Editing a nanobody against a PucR family regulator

The target is a PucR family transcriptional regulator from Mycobacteriales, possibly a single domain of it: MPLVLVHAPDAARGLAEAVLGPVLELPGEDRDTLLETLDQWFDCGGSNTEVAQRLNYHRNTIHQRLRRIETLTGRRCADPKSAAELYIALRAIRLDS

The starting nanobody, numbered sequentially rather than by an antibody scheme: QVQLQESGGGLVQAGGSLRLSCAASGRTDSIRAMGWFRQAPGKEREFVAAIRLGTDSTYDADSVKGRFAISRDNAKNTVYLQMNSLKPEDTAVYYCAAGTRISSTRDASNYDYWGQGTQVTVSS

Here is the predicted structure of the unmutated complex.
Amino acid sequence: MPLVLVHAPDAARGLAEAVLGPVLELPGEDRDTLLETLDQWFDCGGSNTEVAQRLNYHRNTIHQRLRRIETLTGRRCADPKSAAELYIALRAIRLDS
Amino acid sequence: QVQLQESGGGLVQAGGSLRLSCAASGRTDSIRAMGWFRQAPGKEREFVAAIRLGTDSTYDADSVKGRFAISRDNAKNTVYLQMNSLKPEDTAVYYCAAGTRISSTRDASNYDYWGQGTQVTVSS
């Protein structure tokens, strides 16, 4: 659990809305697919190949989903600062549910 | 804990305009989004427009894009729906809703508090 979620939950919620809001507004099946892909990407240490294996998709499909997240959020997964914001935003969404 | 009061509905000719208001009271500090939904007789409730209060980001349904605009009062506990170029198809009961979670603004199930609704009737 990131410490910001324990000590500054309103700030974490605000970050989630600013960063992942566009993903949250997608139709339910599309939204859930992108959020699960992002969850697995973090759990797999940024390995598209491992995500593809875990989710039983081709690696190109995982790449396309991550690119869509990047376009919607304006954050690049390969940039460590952006990835940190995506991660905190994602954790805030999961804990808010 | 949150009460919502809509106003501004009524009868209007096609091509006309109305402005709906929704005043929130009670424990409003927990509200993260407010939205408008509508329901015509025999149809399911449908999303119209919403605003995220933390970012002022607004969203609207394709069927009303360019004609309706959601906004909020700077004093903060009131949202508005400006409805322009009204069509008979816009005839419905319009509901204000408020949500406390960070979720899709388009899904009615994500809203915790609802107003009683205000009738909008657009005659041809």

All structures and outcomes here are model predictions, and none comes from an experiment.

The first variant is Y59Q+R106K, and predicted binding is improved. In the binder's CDR2, Q59 rests against target E25 as the tyrosine did. In CDR3, R106 had a salt bridge with E25, whereas K106 hydrogen bonds to its backbone. Binder S104 also gains a hydrogen bond to E25. This rearrangement may suit the glutamate better, though neither edit can be credited alone. Both go into the baseline, the best design so far.

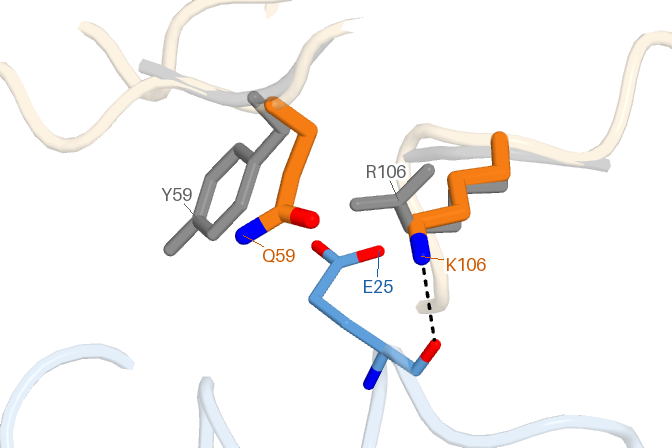
Y59Q+R106K beside target E25, with old side chains in gray, new ones in orange and the target in blue. Each close-up shows one of several predicted models, with close polar atoms joined by dashes; the description keeps to bonds found in a majority of the models.

T55M+T100L+R101Q ranks far lower than the baseline. Binder T55 lay against target E17 and A18, while in CDR3, T100 had no stable contact and R101 only grazed target D96. The variant cannot be placed reliably on the target, so the responsible edit is unclear.

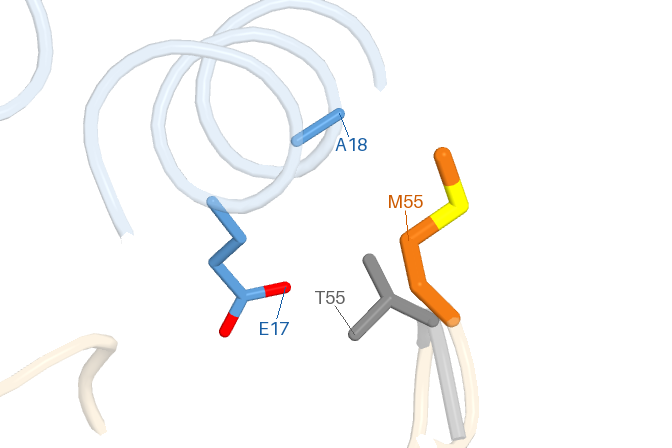
T55M near target E17 and A18, with the variant overlaid on the baseline pose.

With S104Y, predicted affinity decreases sharply. The serine's hydrogen bond to target E25 gives way to an uncertain binding pose. Tyrosine also has a hydroxyl, but carries it on a large ring that probably cannot fit the same space.

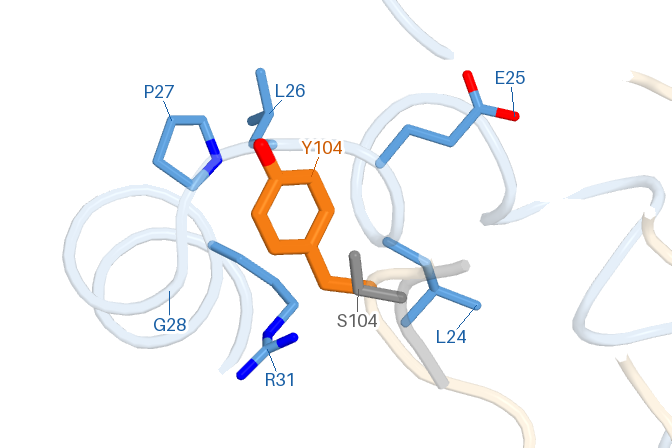
S104Y with target L24 through G28 and R31.

R32I is expected to be a much weaker binder. This CDR1 arginine packed against target R13 and E17 and formed a salt bridge with E17. Isoleucine has neither the charge nor the reach, which may be why no convincing complex emerges.

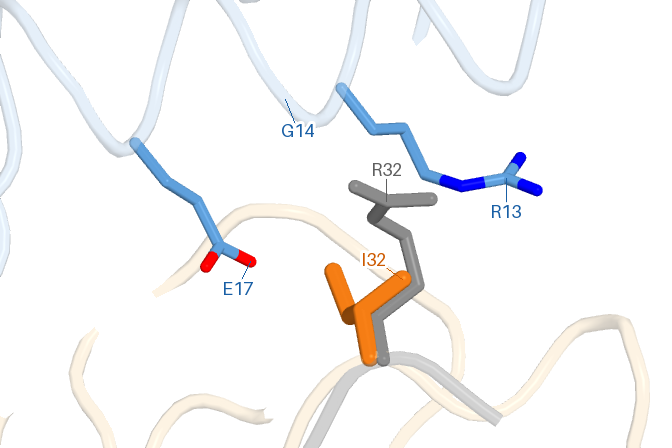
R32I beside target R13, G14 and E17.

T105V underperforms badly in silico. Binder T105 packed against target E25 and hydrogen bonded to it through both backbone and side chain. Valine is nearly the same shape, with a methyl replacing the hydroxyl, yet gives no dependable pose. That points to the hydroxyl as the important feature.

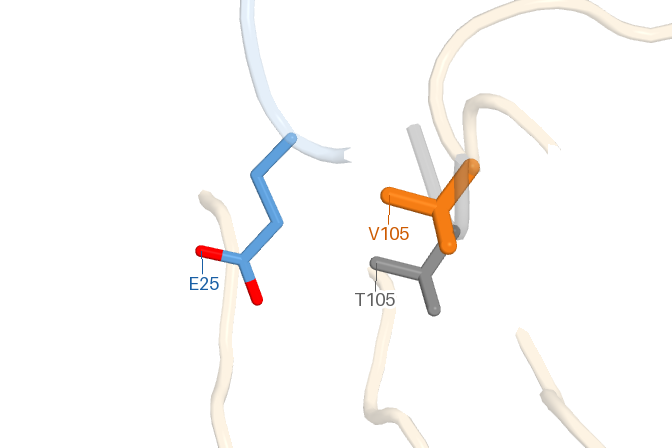
T105V next to target E25.

T105V+K106R also ranks far lower. Arginine at binder position 106 paired with target E25 in the starting design, but restoring it does not compensate for removing the threonine, and the pose remains unresolved.

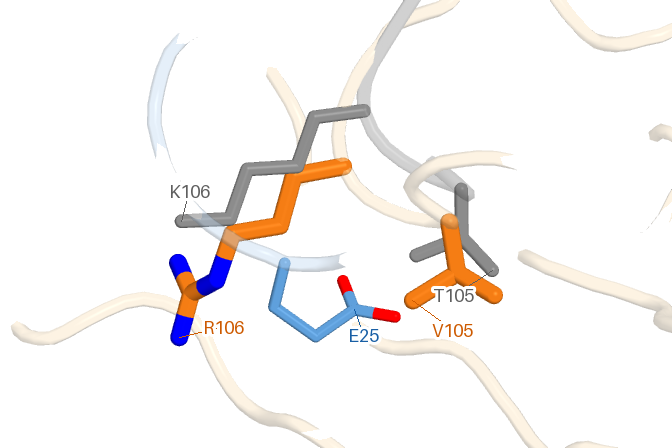
T105V+K106R around target E25.

For S103N+S104D+K106M, predicted binding is greatly reduced. Binder S103 only brushed target L24 and E25, but S104 and K106 both hydrogen bonded to E25. Adding a negative charge and removing a positive one beside a glutamate is plausibly unfavorable, although there is no reliable pose to confirm this.

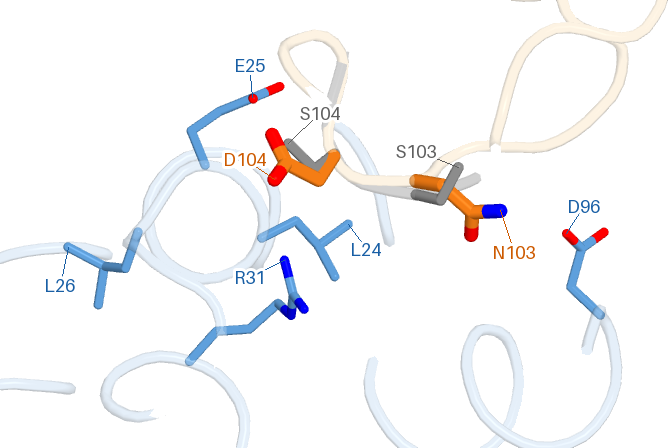
S104D and S103N near target L24, E25, R31 and D96, overlaid on the baseline pose.

T55V+Q59Y leaves predicted binding essentially unchanged. Valine covers target E17 and A18 as threonine did, and tyrosine takes over glutamine's contact with target E25. Elsewhere, binder R52 gains packing against E17, I102 loses contact with target A92 and I93, and K106 loses its bond to the E25 backbone. The edited positions seem tolerant of these swaps, but the baseline stays as it is.

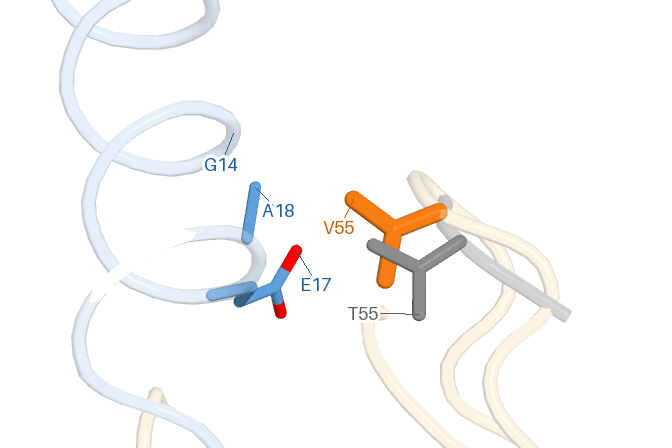
T55V beside target G14, E17 and A18.

I102V causes a large decrease in predicted affinity. From CDR3, I102 nestled among target R13, E17, A92, I93 and D96, with its backbone hydrogen bonded to D96. Valine is only one carbon smaller, but the binder no longer settles into a clear pose, suggesting that this space needs to be well filled.

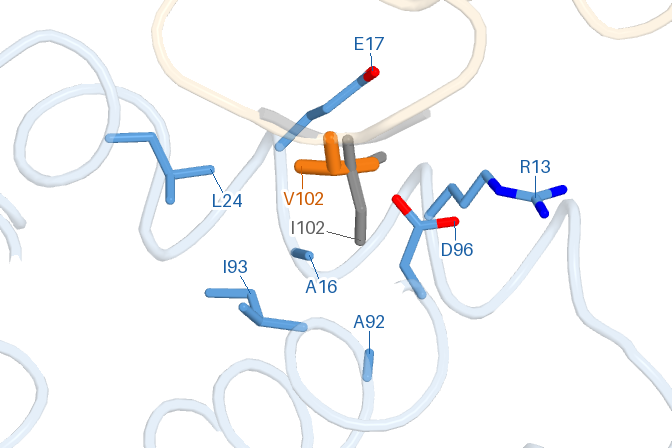
I102V among target R13, E17, A92, I93 and D96.

R32E+S103T+T105V ranks far below the baseline and yields no trustworthy complex. It puts a negative charge where binder R32 paired with target E17, and again removes the T105 hydroxyl from beside target E25. Since T105V does badly alone, the cost of the other edits is unknown.

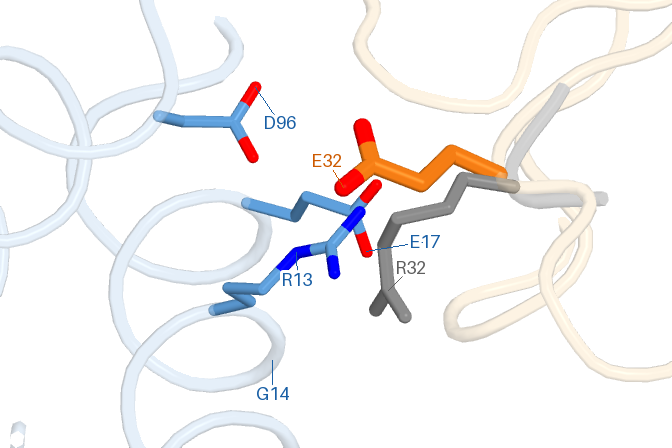
R32E near target R13, E17 and D96, overlaid on the baseline pose.

G54S+T55V+I102L outperforms the baseline in silico. Binder G54 had no lasting contact, whereas S54 hydrogen bonds to target E17. V55 keeps the packing on target A18 but not on E17. L102 preserves isoleucine's contacts, including the backbone bond to target D96, as suits a hydrophobic side chain of equal size. The new serine bond is a plausible source of the gain, but no variant isolates it. All three edits carry forward.

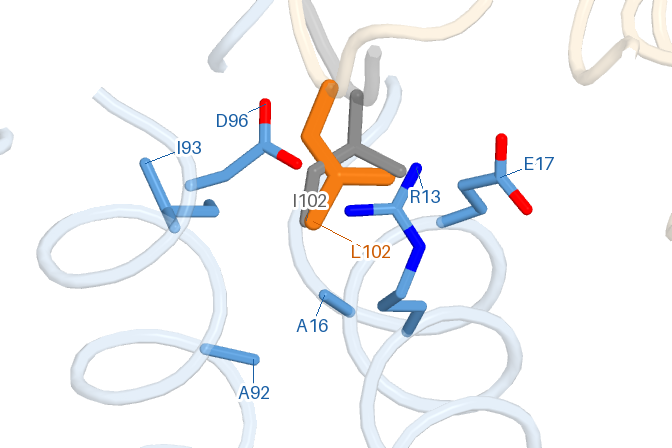
I102L among target R13, E17, A92, I93 and D96.

With A33F, predicted affinity increases, and the edit joins the baseline. Neither alanine nor phenylalanine at this CDR1 position touches the target consistently, so the contacts do not explain the result. The ring might support the binder's own loops, but that is speculation.

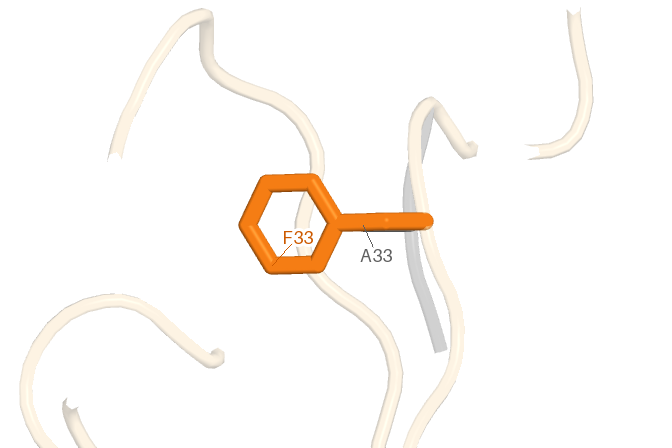
A33F, with no target residue close enough to be drawn.

R101F+S104G is expected to be a far weaker binder. F101 skims target D96 just as the arginine did. G104 trades the serine's hydrogen bond to target E25 for a bond between its own backbone and that of target L24, and binder R52 stops packing against target E17. The missing hydroxyl or a looser loop could be responsible, as could losing the positive charge near D96.

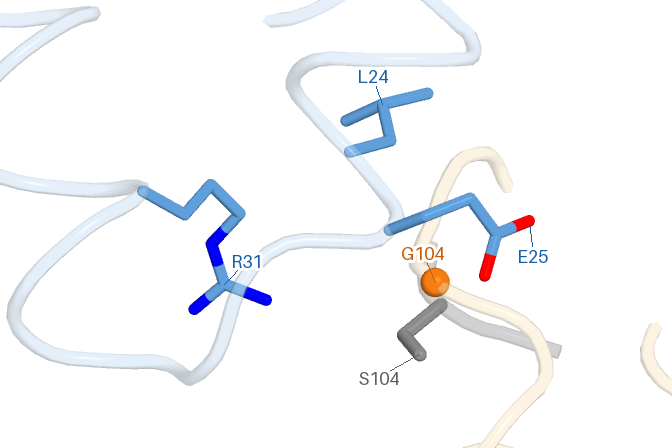
S104G beside target L24, E25 and R31.

R32W+R52L+L102P underperforms by a wide margin, with no well-defined pose. It removes the salt bridges from binder R32 to target E17 and from binder R52 to target E17 and E25. Proline also lacks leucine's reach and backbone NH, which could disrupt the contact with target D96. Any of these might be enough.

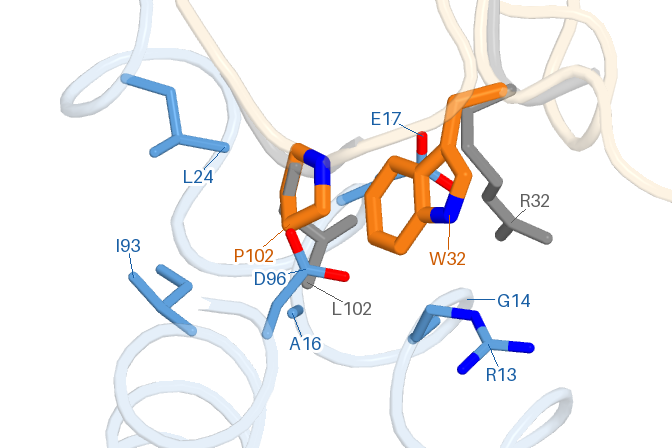
L102P and R32W near target R13, E17, I93 and D96, overlaid on the baseline pose.

Predicted binding is strongly reduced by T105I. As with valine, the threonine's hold on target E25 is replaced by an uncertain pose. Extra hydrophobic bulk appears to be no substitute for a hydroxyl that can bond to a carboxylate.

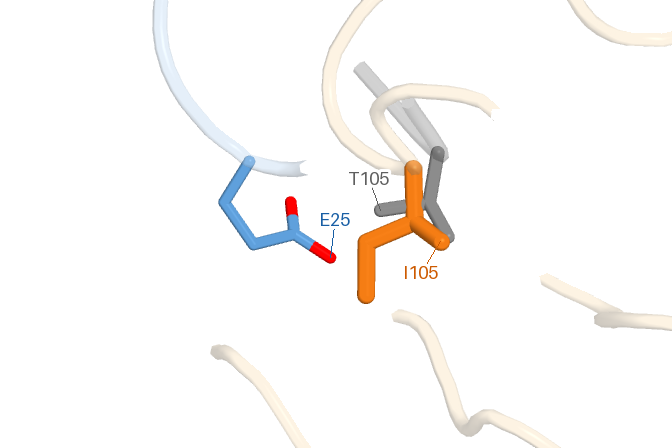
T105I next to target E25.

R52P ranks much lower. This CDR2 arginine spanned target E17 and E25, forming salt bridges with both, and without it the binder has no clear placement. Proline removes the charge and may also distort the loop, so the two effects cannot be separated.

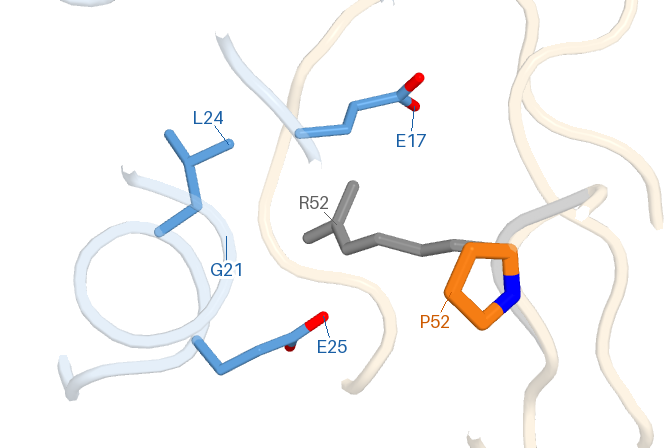
R52P near target E17, G21, L24 and E25, overlaid on the baseline pose.

For R32S+S54N+L102Y, predicted affinity decreases steeply. Binder R32 and S54 both engaged target E17, and L102 filled the space by target A92 and I93. Serine cannot replace the salt bridge and tyrosine may be too bulky, but without a credible pose these remain inferences.

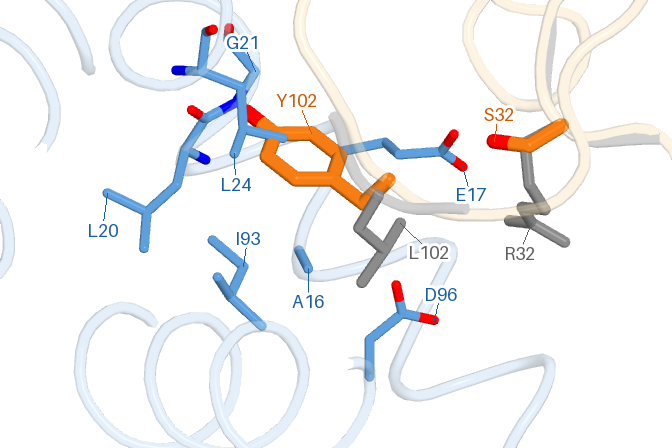
L102Y and R32S near target E17, L24, I93 and D96, overlaid on the baseline pose.

The best design overall carries A33F+G54S+T55V+Y59Q+I102L+R106K. It ranks far higher than the starting nanobody and has a confidently predicted interface. Its sequence is: QVQLQESGGGLVQAGGSLRLSCAASGRTDSIRFMGWFRQAPGKEREFVAAIRLSVDSTQDADSVKGRFAISRDNAKNTVYLQMNSLKPEDTAVYYCAAGTRLSSTKDASNYDYWGQGTQVTVSS

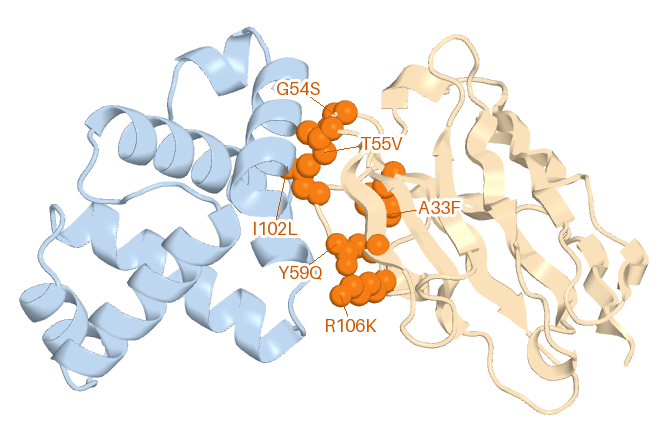
The final complex, with the target in pale blue, the binder in pale orange and side chains that differ from the start as orange spheres.

The predictions favor a binder that meets E17 and E25, on the target's helical surface, with positive charges and small hydrogen bond donors. On the binder, that means R32 pairing with E17, R52 bridging both glutamates, S54 bonding to E17, and the hydroxyls of S104 and T105 bonding to E25. They also favor leucine or isoleucine at binder position 102, tucked among target R13, E17, A92, I93 and D96 with a backbone bond to D96. Binder positions 55 and 59 supply packing and allow some variation, while F33 helps without an evident target contact.

The edits to avoid, by these predictions, are replacing binder R32 or R52, shrinking position 102 to valine, putting a bulky ring at 104, and exchanging T105 for a purely hydrophobic residue. Proline or tyrosine at 102 and glycine or aspartate at 104 are also suspect, although they appear only alongside other edits.